Shaping a minibinder for an Aeropyrum thioredoxin domain

A leucine sits on a helix at the middle of this site, with a proline and an alanine to one side, arginines and a tyrosine nearby, and loops along the edge. It belongs to our target, a thioredoxin domain-containing protein from Aeropyrum, which we approach with a helical minibinder of 74 residues. Every structure and outcome here comes from computation, and none from measurement.

The target: METKVPGPGSQHGIYVYNPEDGGWRLHRVDGGALDPKELGDGVVVVYFDNALCPACRLQDRYWLEVVSKYSGDSRVKFVVVLCDWFSQNCSSKAAAESFNHYRIGASPTIAVFAVKNGEVVYKEYLEGVRPSNIIQLYIDRALKAYTS

The starting binder: QLQEELVEAIEEAFEAFEERYEGYEKEEFDELLASAFLAMRMDDYEGPPESREEFFEKLEEEFEELIEERRRRR

Predicted starting complex, target first:
Amino acid sequence: METKVPGPGSQHGIYVYNPEDGGWRLHRVDGGALDPKELGDGVVVVYFDNALCPACRLQDRYWLEVVSKYSGDSRVKFVVVLCDWFSQNCSSKAAAESFNHYRIGASPTIAVFAVKNGEVVYKEYLEGVRPSNIIQLYIDRALKAYTS
Amino acid sequence: QLQEELVEAIEEAFEAFEERYEGYEKEEFDELLASAFLAMRMDDYEGPPESREEFFEKLEEEFEELIEERRRRR
Repeated sequence: METKVPGPGSQHGIYVYNPEDGGWRLHRVDGGALDPKELGDGVVVVYFDNALCPACRLQDRYWLEVVSKYSGDSRVKFVVVLCDWFSQNCSSKAAAESFNHYRIGASPTIAVFAVKNGEVVYKEYLEGVRPSNIIQLYIDRALKAYTS
Repeated sequence: QLQEELVEAIEEAFEAFEERYEGYEKEEFDELLASAFLAMRMDDYEGPPESREEFFEKLEEEFEELIEERRRRR
């Protein structure tokens, strides 16, 4: 378990935030791409994180602010998909296929999904570094879609 | 390697920029810094700067230009 955002030095893979201990739990390293539905209904916020990307190191700061703000809201789940550099430099099949499946071509990228009754009802991508208030805007939109 | 140097430069830039611009409201500072990174990313899409010093200089230039744009709009 890691208390800071998975990044340089961390095992590549798909991580899920655990609000009870404030850490990142390695969800899986092998298998196929992340499916937004595999974590149940709710809003799923996915940070496609490249360990060797300078912009991701700034994004980590804003990401943790958002995670902290929503940590008490069980409807919102936070995921980090970590590689060194997209699928090109990645030791996790699950993470690499996630980058490919979602056609992630910018670093960082945050994807925001709302899953309702087992279906994705909201999907938006934020390419490049985004401050916390912008990420929050999209999470709130996804929550509206989830509760409608 | 060069990407490791850039990570260190990012951390140093955070400290330097926070100290240098401590009079800005947090949300405004965060928007300016994120915007400066976006500007660098678009200009340097095919790869990072050659060195840590070059990265910091480019970031500072973009950050200062954004500040000047806001002043000119007043």

That leucine is L58. At the outset, the binder's first helix lies along target L52, P54, R57, L58 and R61. Its second reaches target A55, L58, Y62, E65 and the stretch from G128 to N133, while its third touches P54. Each trial swaps binder residues in the parent sequence, meaning the best design so far, and is judged against it.

Trial 1. Does L38N make the binder–target association less stable? Prediction: No, association becomes more stable. On the second helix, binder L38 only rests against target G128. Asparagine keeps that contact, adds V129 and hydrogen-bonds to the V129 backbone. An exposed loop backbone offers polar partners that leucine cannot use, which probably explains the gain. N38 joins the parent sequence.

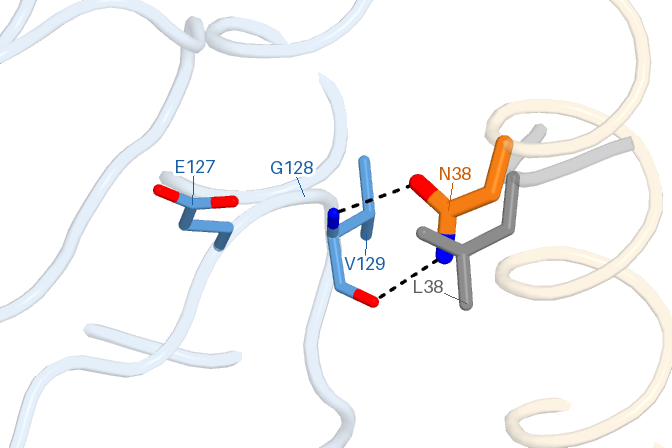
L38N beside target E127, G128 and V129, with the old side chain gray, the new one orange and target residues blue. Only one of the repeated predictions is pictured each time, with dashes for its possible hydrogen bonds; the text counts only contacts that most of the models share.

Trial 2. After L33F, does the binder hold the target more or less avidly? Prediction: Much more avidly, it seems. Both side chains lie against target L58 from the second helix. Elsewhere, binder V7 gains target P54, F14 gains Y62 and E31 bonds to N133, while M42 leaves P54. In this particular sequence, the ring may help its neighbors settle. F33 is carried forward.

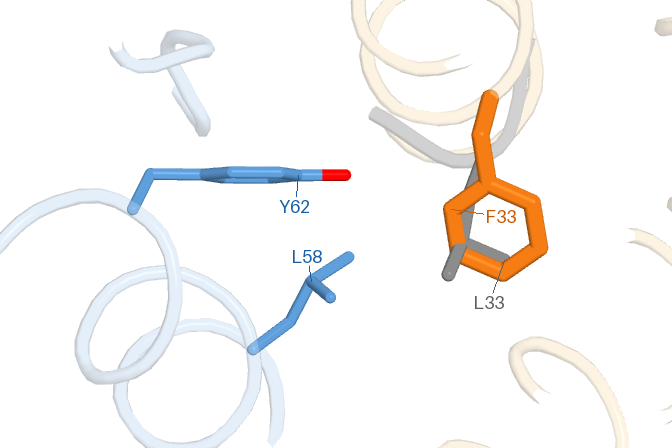
L33F with target L58 and Y62.

Trial 3. Does F14I/R41Q improve binding, or is it a liability? Prediction: It improves binding. Binder I14, on the first helix, keeps target R61 but gives up the ring's contact with Y62. On the second helix, R41 has no steady partner, whereas Q41 hydrogen-bonds to the backbone of target A55 and S107. A neutral amide suits such backbone groups, but the pose also shifts, and neither swap is tested alone. Both are kept.

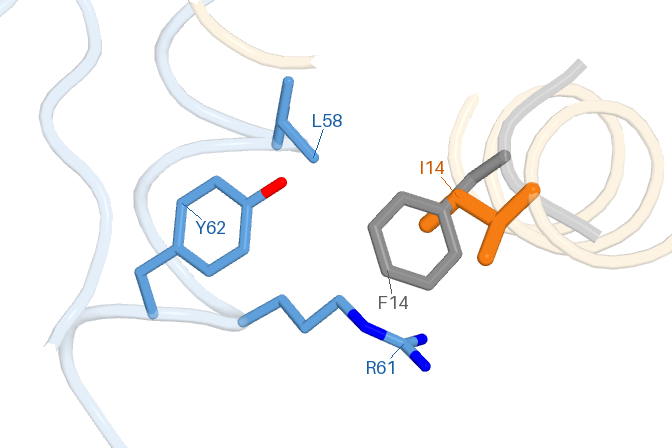
F14I with target L58, R61 and Y62.

Trial 4. Which direction does affinity move with L6I/F33I/Q41E? Prediction: Sharply downward. Binder I6 loses the leucine's contacts with target P54 and R57, I33 still meets L58, and the pose shifts. E41 loses the backbone bonds, plausibly because glutamate cannot donate a hydrogen bond as glutamine does. The blame cannot be divided, and the parent sequence stands.

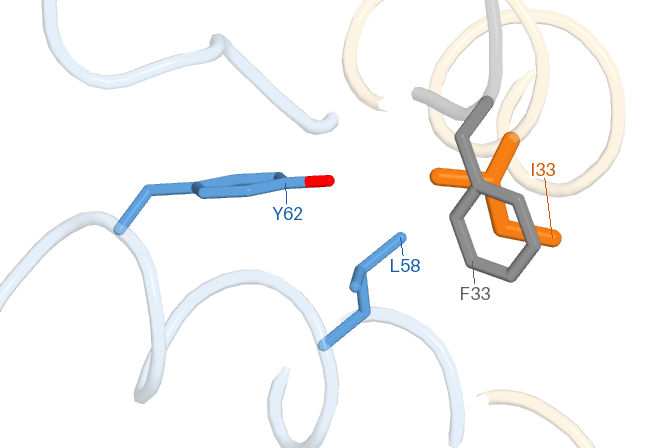
F33I with target L58 and Y62.

Trial 5. Does V7Y/K26N/E31H strengthen or weaken the complex? Prediction: It weakens it greatly. Binder Y7 keeps valine's contact with target R57 and adds hydrogen bonds to R57 and D60. On the second helix, however, N26 loses the salt bridge to target E65, and H31 trades a bond to N133 for a graze of P131. Those polar losses may outweigh the gains, or tyrosine may fit poorly. All are dropped.

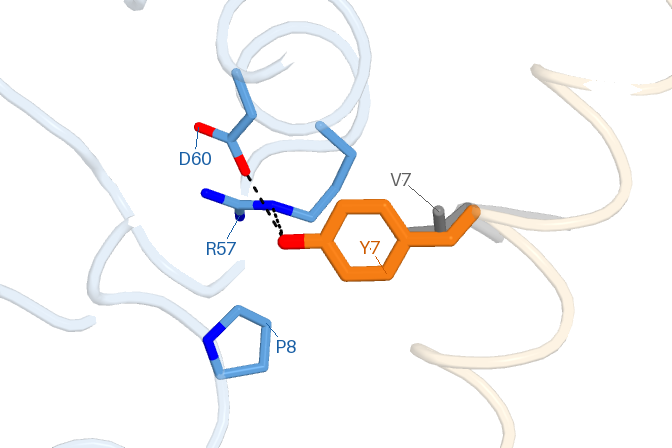
V7Y with target P8, R57 and D60.

Trial 6. How, does I10V/N38R change binding? Prediction: It erodes binding. Binder V10, on the first helix, keeps target R57 and L58 and adds P54. R38 preserves the bond to the target's V129 backbone but brings its positive charge close to R130. Repulsion is a reasonable suspect, though the smaller valine could also contribute. Neither swap is retained.

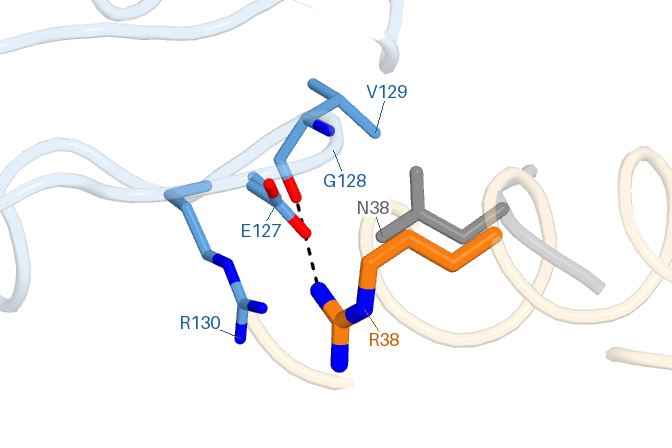
N38R with target E127, G128, V129 and R130.

Trial 7. Does I10M make the association less stable? Prediction: Yes, it becomes less stable. Methionine meets target R57 and L58 just as isoleucine does, but binder L6 loses P54 and R57, and Q41 loses its bond to A55. The longer, more flexible side chain may unsettle the surrounding packing in this parent sequence, which keeps I10.

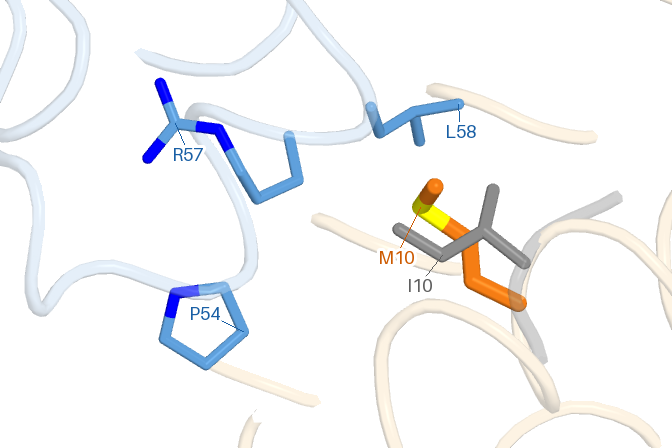
I10M with target P54, R57 and L58.

Trial 8. After E22A, is the target bound more or less avidly? Prediction: Far less avidly, it seems. Position 22 lies in a binder loop, where neither side chain has a steady target partner. Binder Q41 again loses its bond to target A55, but the contacts hardly explain so large a change. An effect on the binder's own shape is possible. E22 stays.

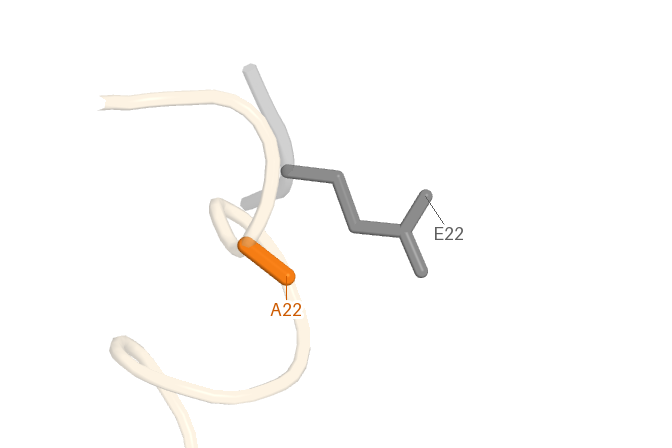
E22A, with no target residue near enough to draw.

Trial 9. Is I10M/F37V/E46K an improvement or a liability? Prediction: It improves binding. Binder M10 now lies on target P54 and R57, leaving L58. On the second helix, V37 keeps target A55 and L58 but gives up the ring's contact with P54. Position 46 has no steady contact before or after. Binder V7 gains target L52 and P54, and I14 gains L58, while L6 loses its contacts and Q41 its bond to A55.

Since I10M alone is unfavorable, its company evidently matters. Perhaps shrinking residue 37 makes room for methionine over the proline, although E46K cannot be ruled out. All three swaps enter the parent sequence.

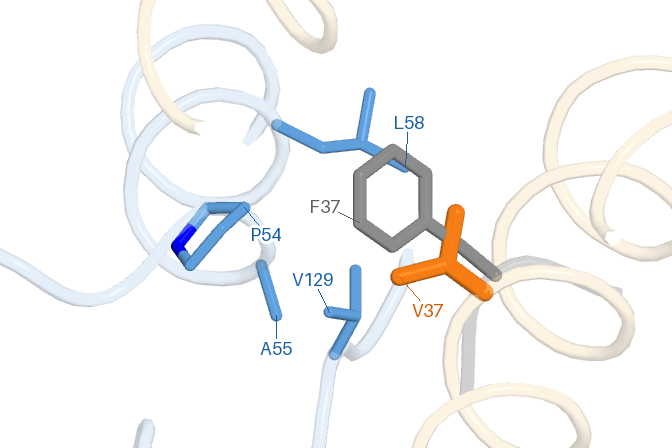
F37V with target P54, A55, L58 and V129.

Trial 10. Which way does affinity move with K58M? Prediction: Essentially nowhere; it stays put. This is the binder's own residue 58, on its third helix. Neither lysine nor methionine makes steady contact with the target, so the interface has little reason to respond. The parent sequence is unchanged.

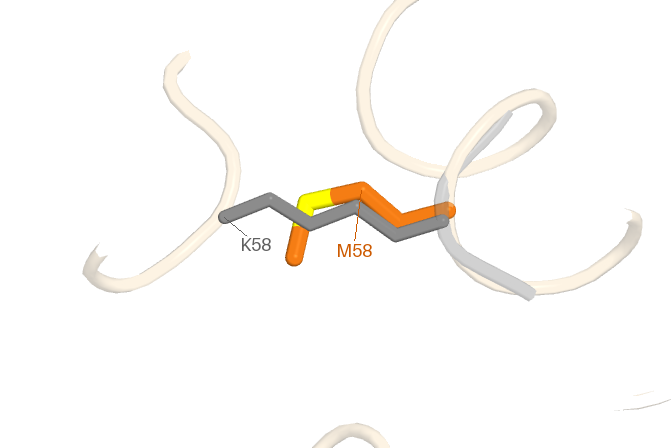
Binder K58M, with no target residue close enough to show.

Trial 11. Does V7M/E27M/N38D strengthen or weaken the complex? Prediction: It weakens it considerably. Binder M7 keeps target R57 but exchanges L52 and P54 for P8. M27 still touches target N133, without glutamate's hydrogen bond. D38 gains a salt bridge to target R130 and loses its hold on V129, backbone bond included. An attractive charge pair apparently cannot cover the combined losses, and the swaps are discarded.

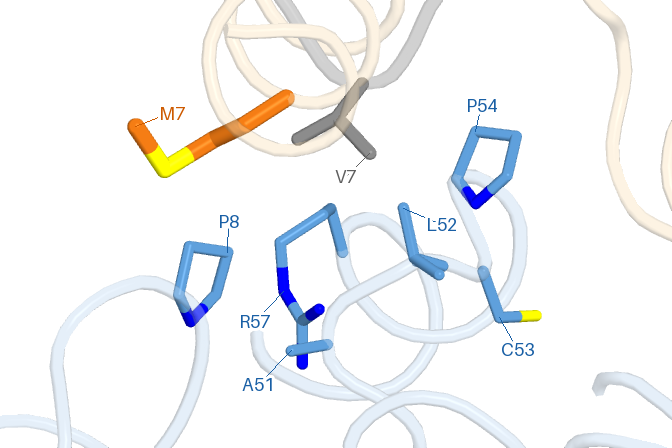
V7M with target P8, A51, L52, C53, P54 and R57.

Trial 12. What, briefly, does I14L do to binding? Prediction: It erodes binding. Both isomers lie against target L58 and R61, so the contacts do not explain the difference. Isoleucine branches nearer the backbone, and that shape may fit more snugly between the target's leucine and the hydrocarbon stem of its arginine. I14 remains.

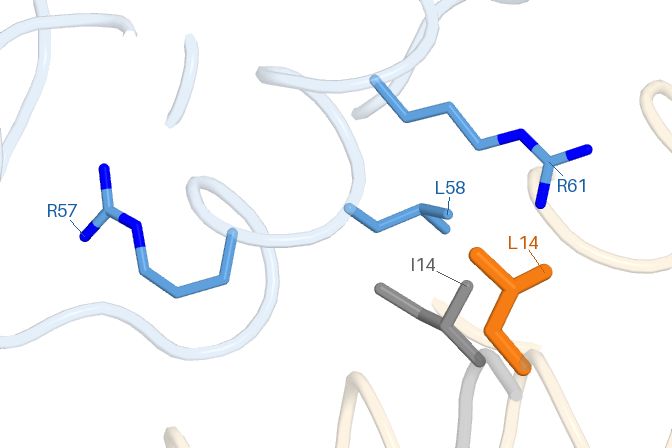
I14L with target R57, L58 and R61.

Trial 13. Does E4F/V7W/E18Q make the association less stable? Prediction: Yes, much less stable. All three sit on the first helix. Binder residue 4 goes from brushing target L52 to brushing P8. W7 keeps target R57 but leaves L52 and P54 for K4 and P8, as though too bulky for valine's place. Uncharged Q18 forfeits the salt bridge to target R61, and binder Q41 loses its bond to S107. Several causes are plausible, and no swap is kept.

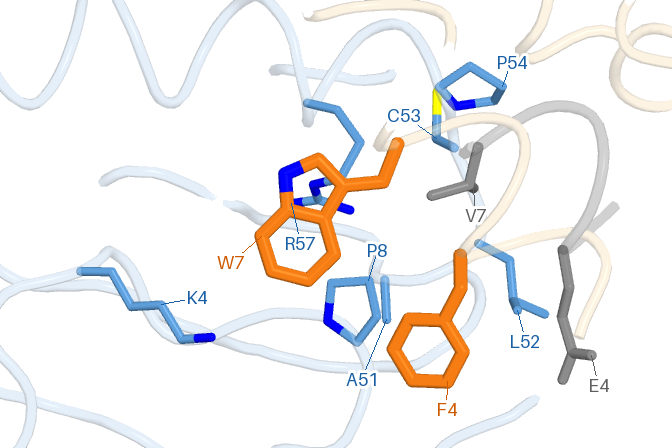
V7W and E4F with target K4, P8, A51, L52, C53, P54 and R57.

Trial 14. After E4R/F33L, does the binder hold on more or less avidly? Prediction: Apparently neither; binding looks unchanged. Binder R4 loses a faint touch on target L52, and L33 meets L58 as phenylalanine does. Nearby, binder D30 gains a hydrogen bond involving backbone with target Y62, and A34 reaches P131. These small adjustments may offset the loss of the ring. The parent sequence stands.

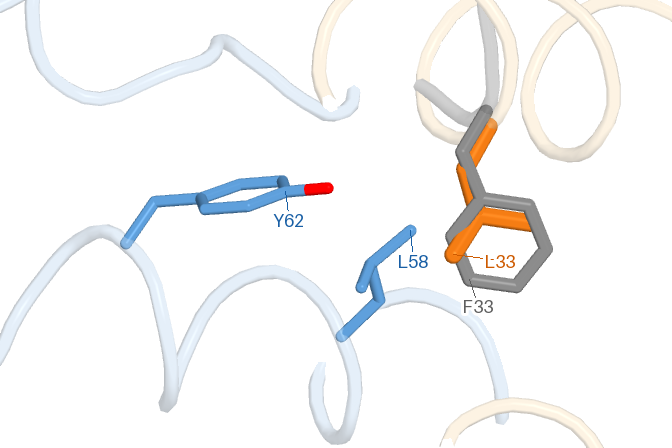
F33L with target L58 and Y62.

Trial 15. Does E4R/D30M/Q41L improve binding, or is it a liability? Prediction: It's a liability. Binder R4, like E4, only grazes target L52. M30 removes a negative charge near target E65 and spreads from Y62 onto P131 and S132. But L41 exchanges the bond to the target's S107 backbone for contact with A55, and binder E27 loses its bond to N133. Extra nonpolar contact may be poor payment for those bonds. We set all three aside.

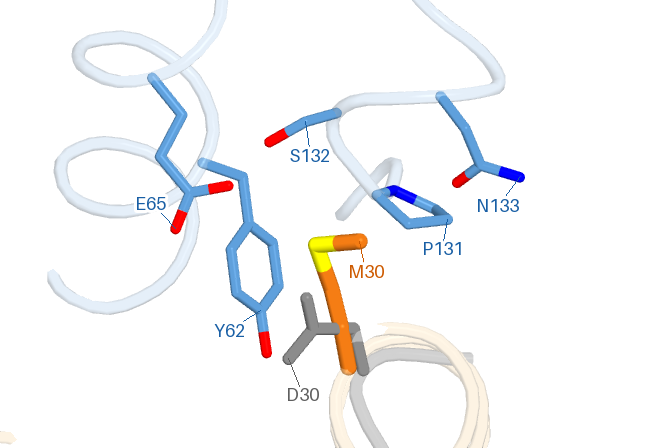
D30M with target Y62, E65, P131, S132 and N133.

Trial 16. Where does affinity go with I14N/A34G? Prediction: Steeply downward. Binder N14 hydrogen-bonds to target R61 but gives up isoleucine's packing against L58 and R61. G34 only brushes target L58 and V129, where alanine rests on V129, and glycine also tends to loosen a helix. Binder E18 and E27 lose their links to target R61 and N133. Stripping nonpolar surface from the center is a likely cause, and both swaps are dropped.

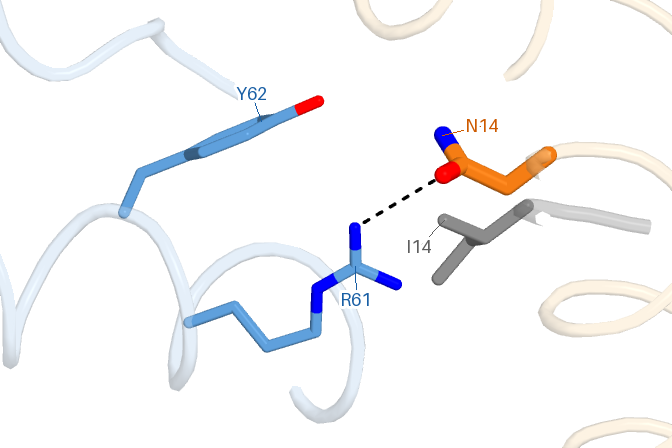
I14N with target R61 and Y62, the old binder laid onto the new pose.

Trial 17. Does F33L alone strengthen or weaken the complex? Prediction: It does neither. Leucine keeps target L58, binder D30 and A34 make the same gains as in trial 14, and Q3 bonds to the target's L52 backbone. The ring's large advantage in trial 2 therefore seems to depend on its surroundings, which have since changed at positions including 10, 14 and 37. F33 stays in the parent sequence.

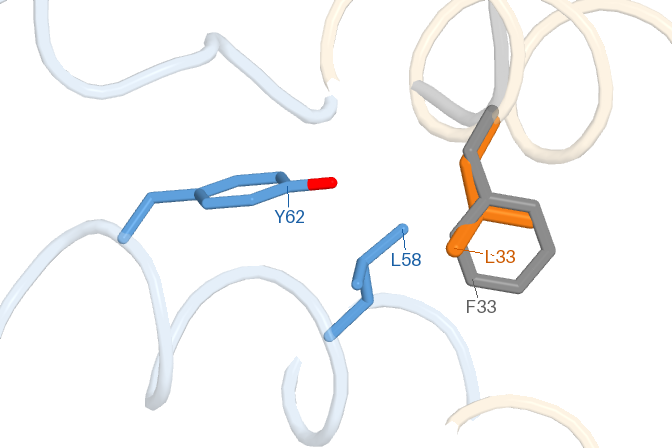
F33L on its own, with target L58 and Y62.

Trial 18. In short, how does I14L/N38V/Q41S change binding? Prediction: It erodes binding severely. Binder L14 keeps target R61 but loses L58. V38 retains only target G128, having no side-chain group to bond with the V129 backbone, and S41 is probably too short to reach S107. I14L is already unfavorable alone, and losing the backbone bonds may deepen the fall. None is adopted.

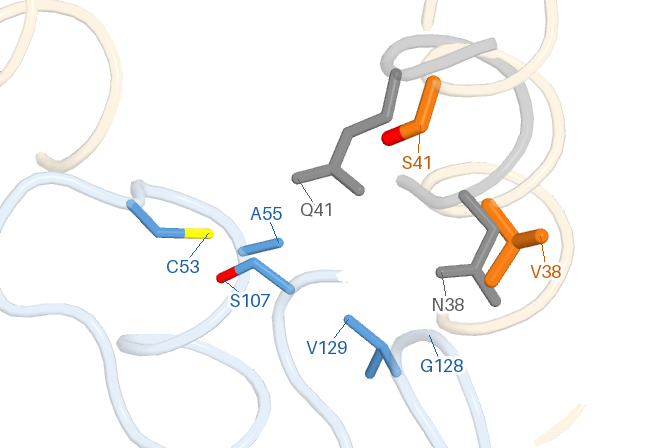
N38V and Q41S with target C53, A55, S107, G128 and V129.

Trial 19. Does E15D/F33L make the association less stable? Prediction: No, stability is about the same. On the first helix, binder D15 forms a salt bridge to target R61, where E15 has no steady contact. L33 still meets target L58, with the same gains elsewhere as in trial 17. The new bridge seems to add little, perhaps because binder E18 already pairs with that arginine. The parent sequence holds.

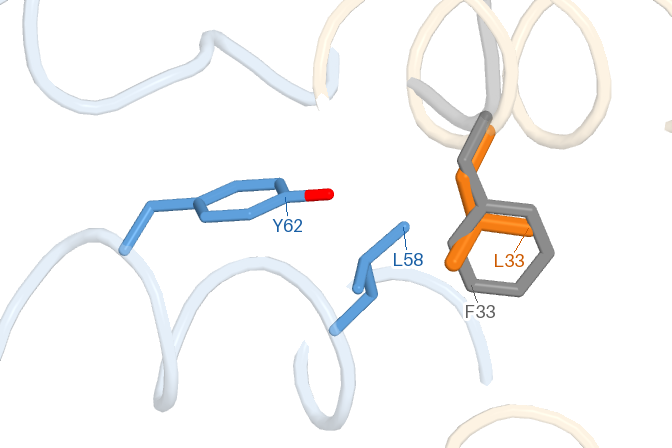
F33L with target L58 and Y62.

The best design overall comes from trial 9 and carries I10M/F14I/L33F/F37V/L38N/R41Q/E46K. It is predicted to bind far better than the start, with a confidently modelled interface.

Its sequence: QLQEELVEAMEEAIEAFEERYEGYEKEEFDELFASAVNAMQMDDYKGPPESREEFFEKLEEEFEELIEERRRRR

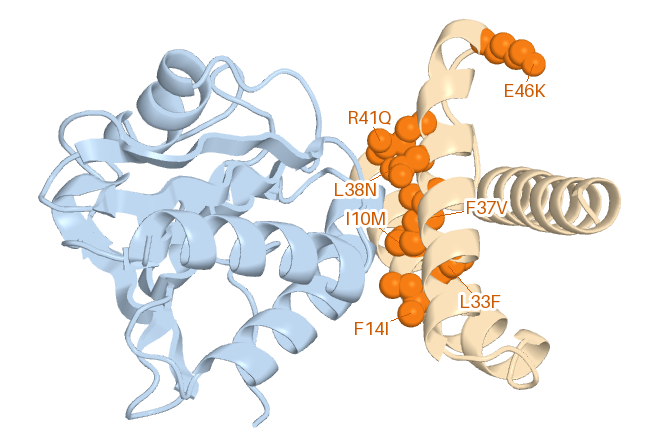
The whole final complex, with the target pale blue, the binder pale orange and side chains that differ from the start as orange spheres.

What does this target want from a binder? The predictions favor a closely fitted nonpolar center over target L52, P54, A55 and L58 and the stems of R57 and R61. The binder supplies it with a compact valine at 7, isoleucine rather than leucine at 14, and methionine at 10 in company with valine at 37. Phenylalanine or leucine serves at 33 in the final setting, while binder A34 meets target V129 and F55 meets P54.

Around that center, the predictions favor neutral amides that reach target backbone, with binder N38 bonding to V129 and Q41 to S107. They also favor designs that retain the polar rim, where binder E18 pairs with target R61, K26 with E65 and E27 with N133.

They lean against larger residues at binder position 7, a polar residue at 14, glycine at 34, and replacing either amide, though that evidence comes from combined swaps. They also favor leaving the binder's loop residue E22 in place, despite its lack of steady target contact. Added contacts alone are no assurance of a predicted gain, and a swap needs judging afresh whenever its neighbors change.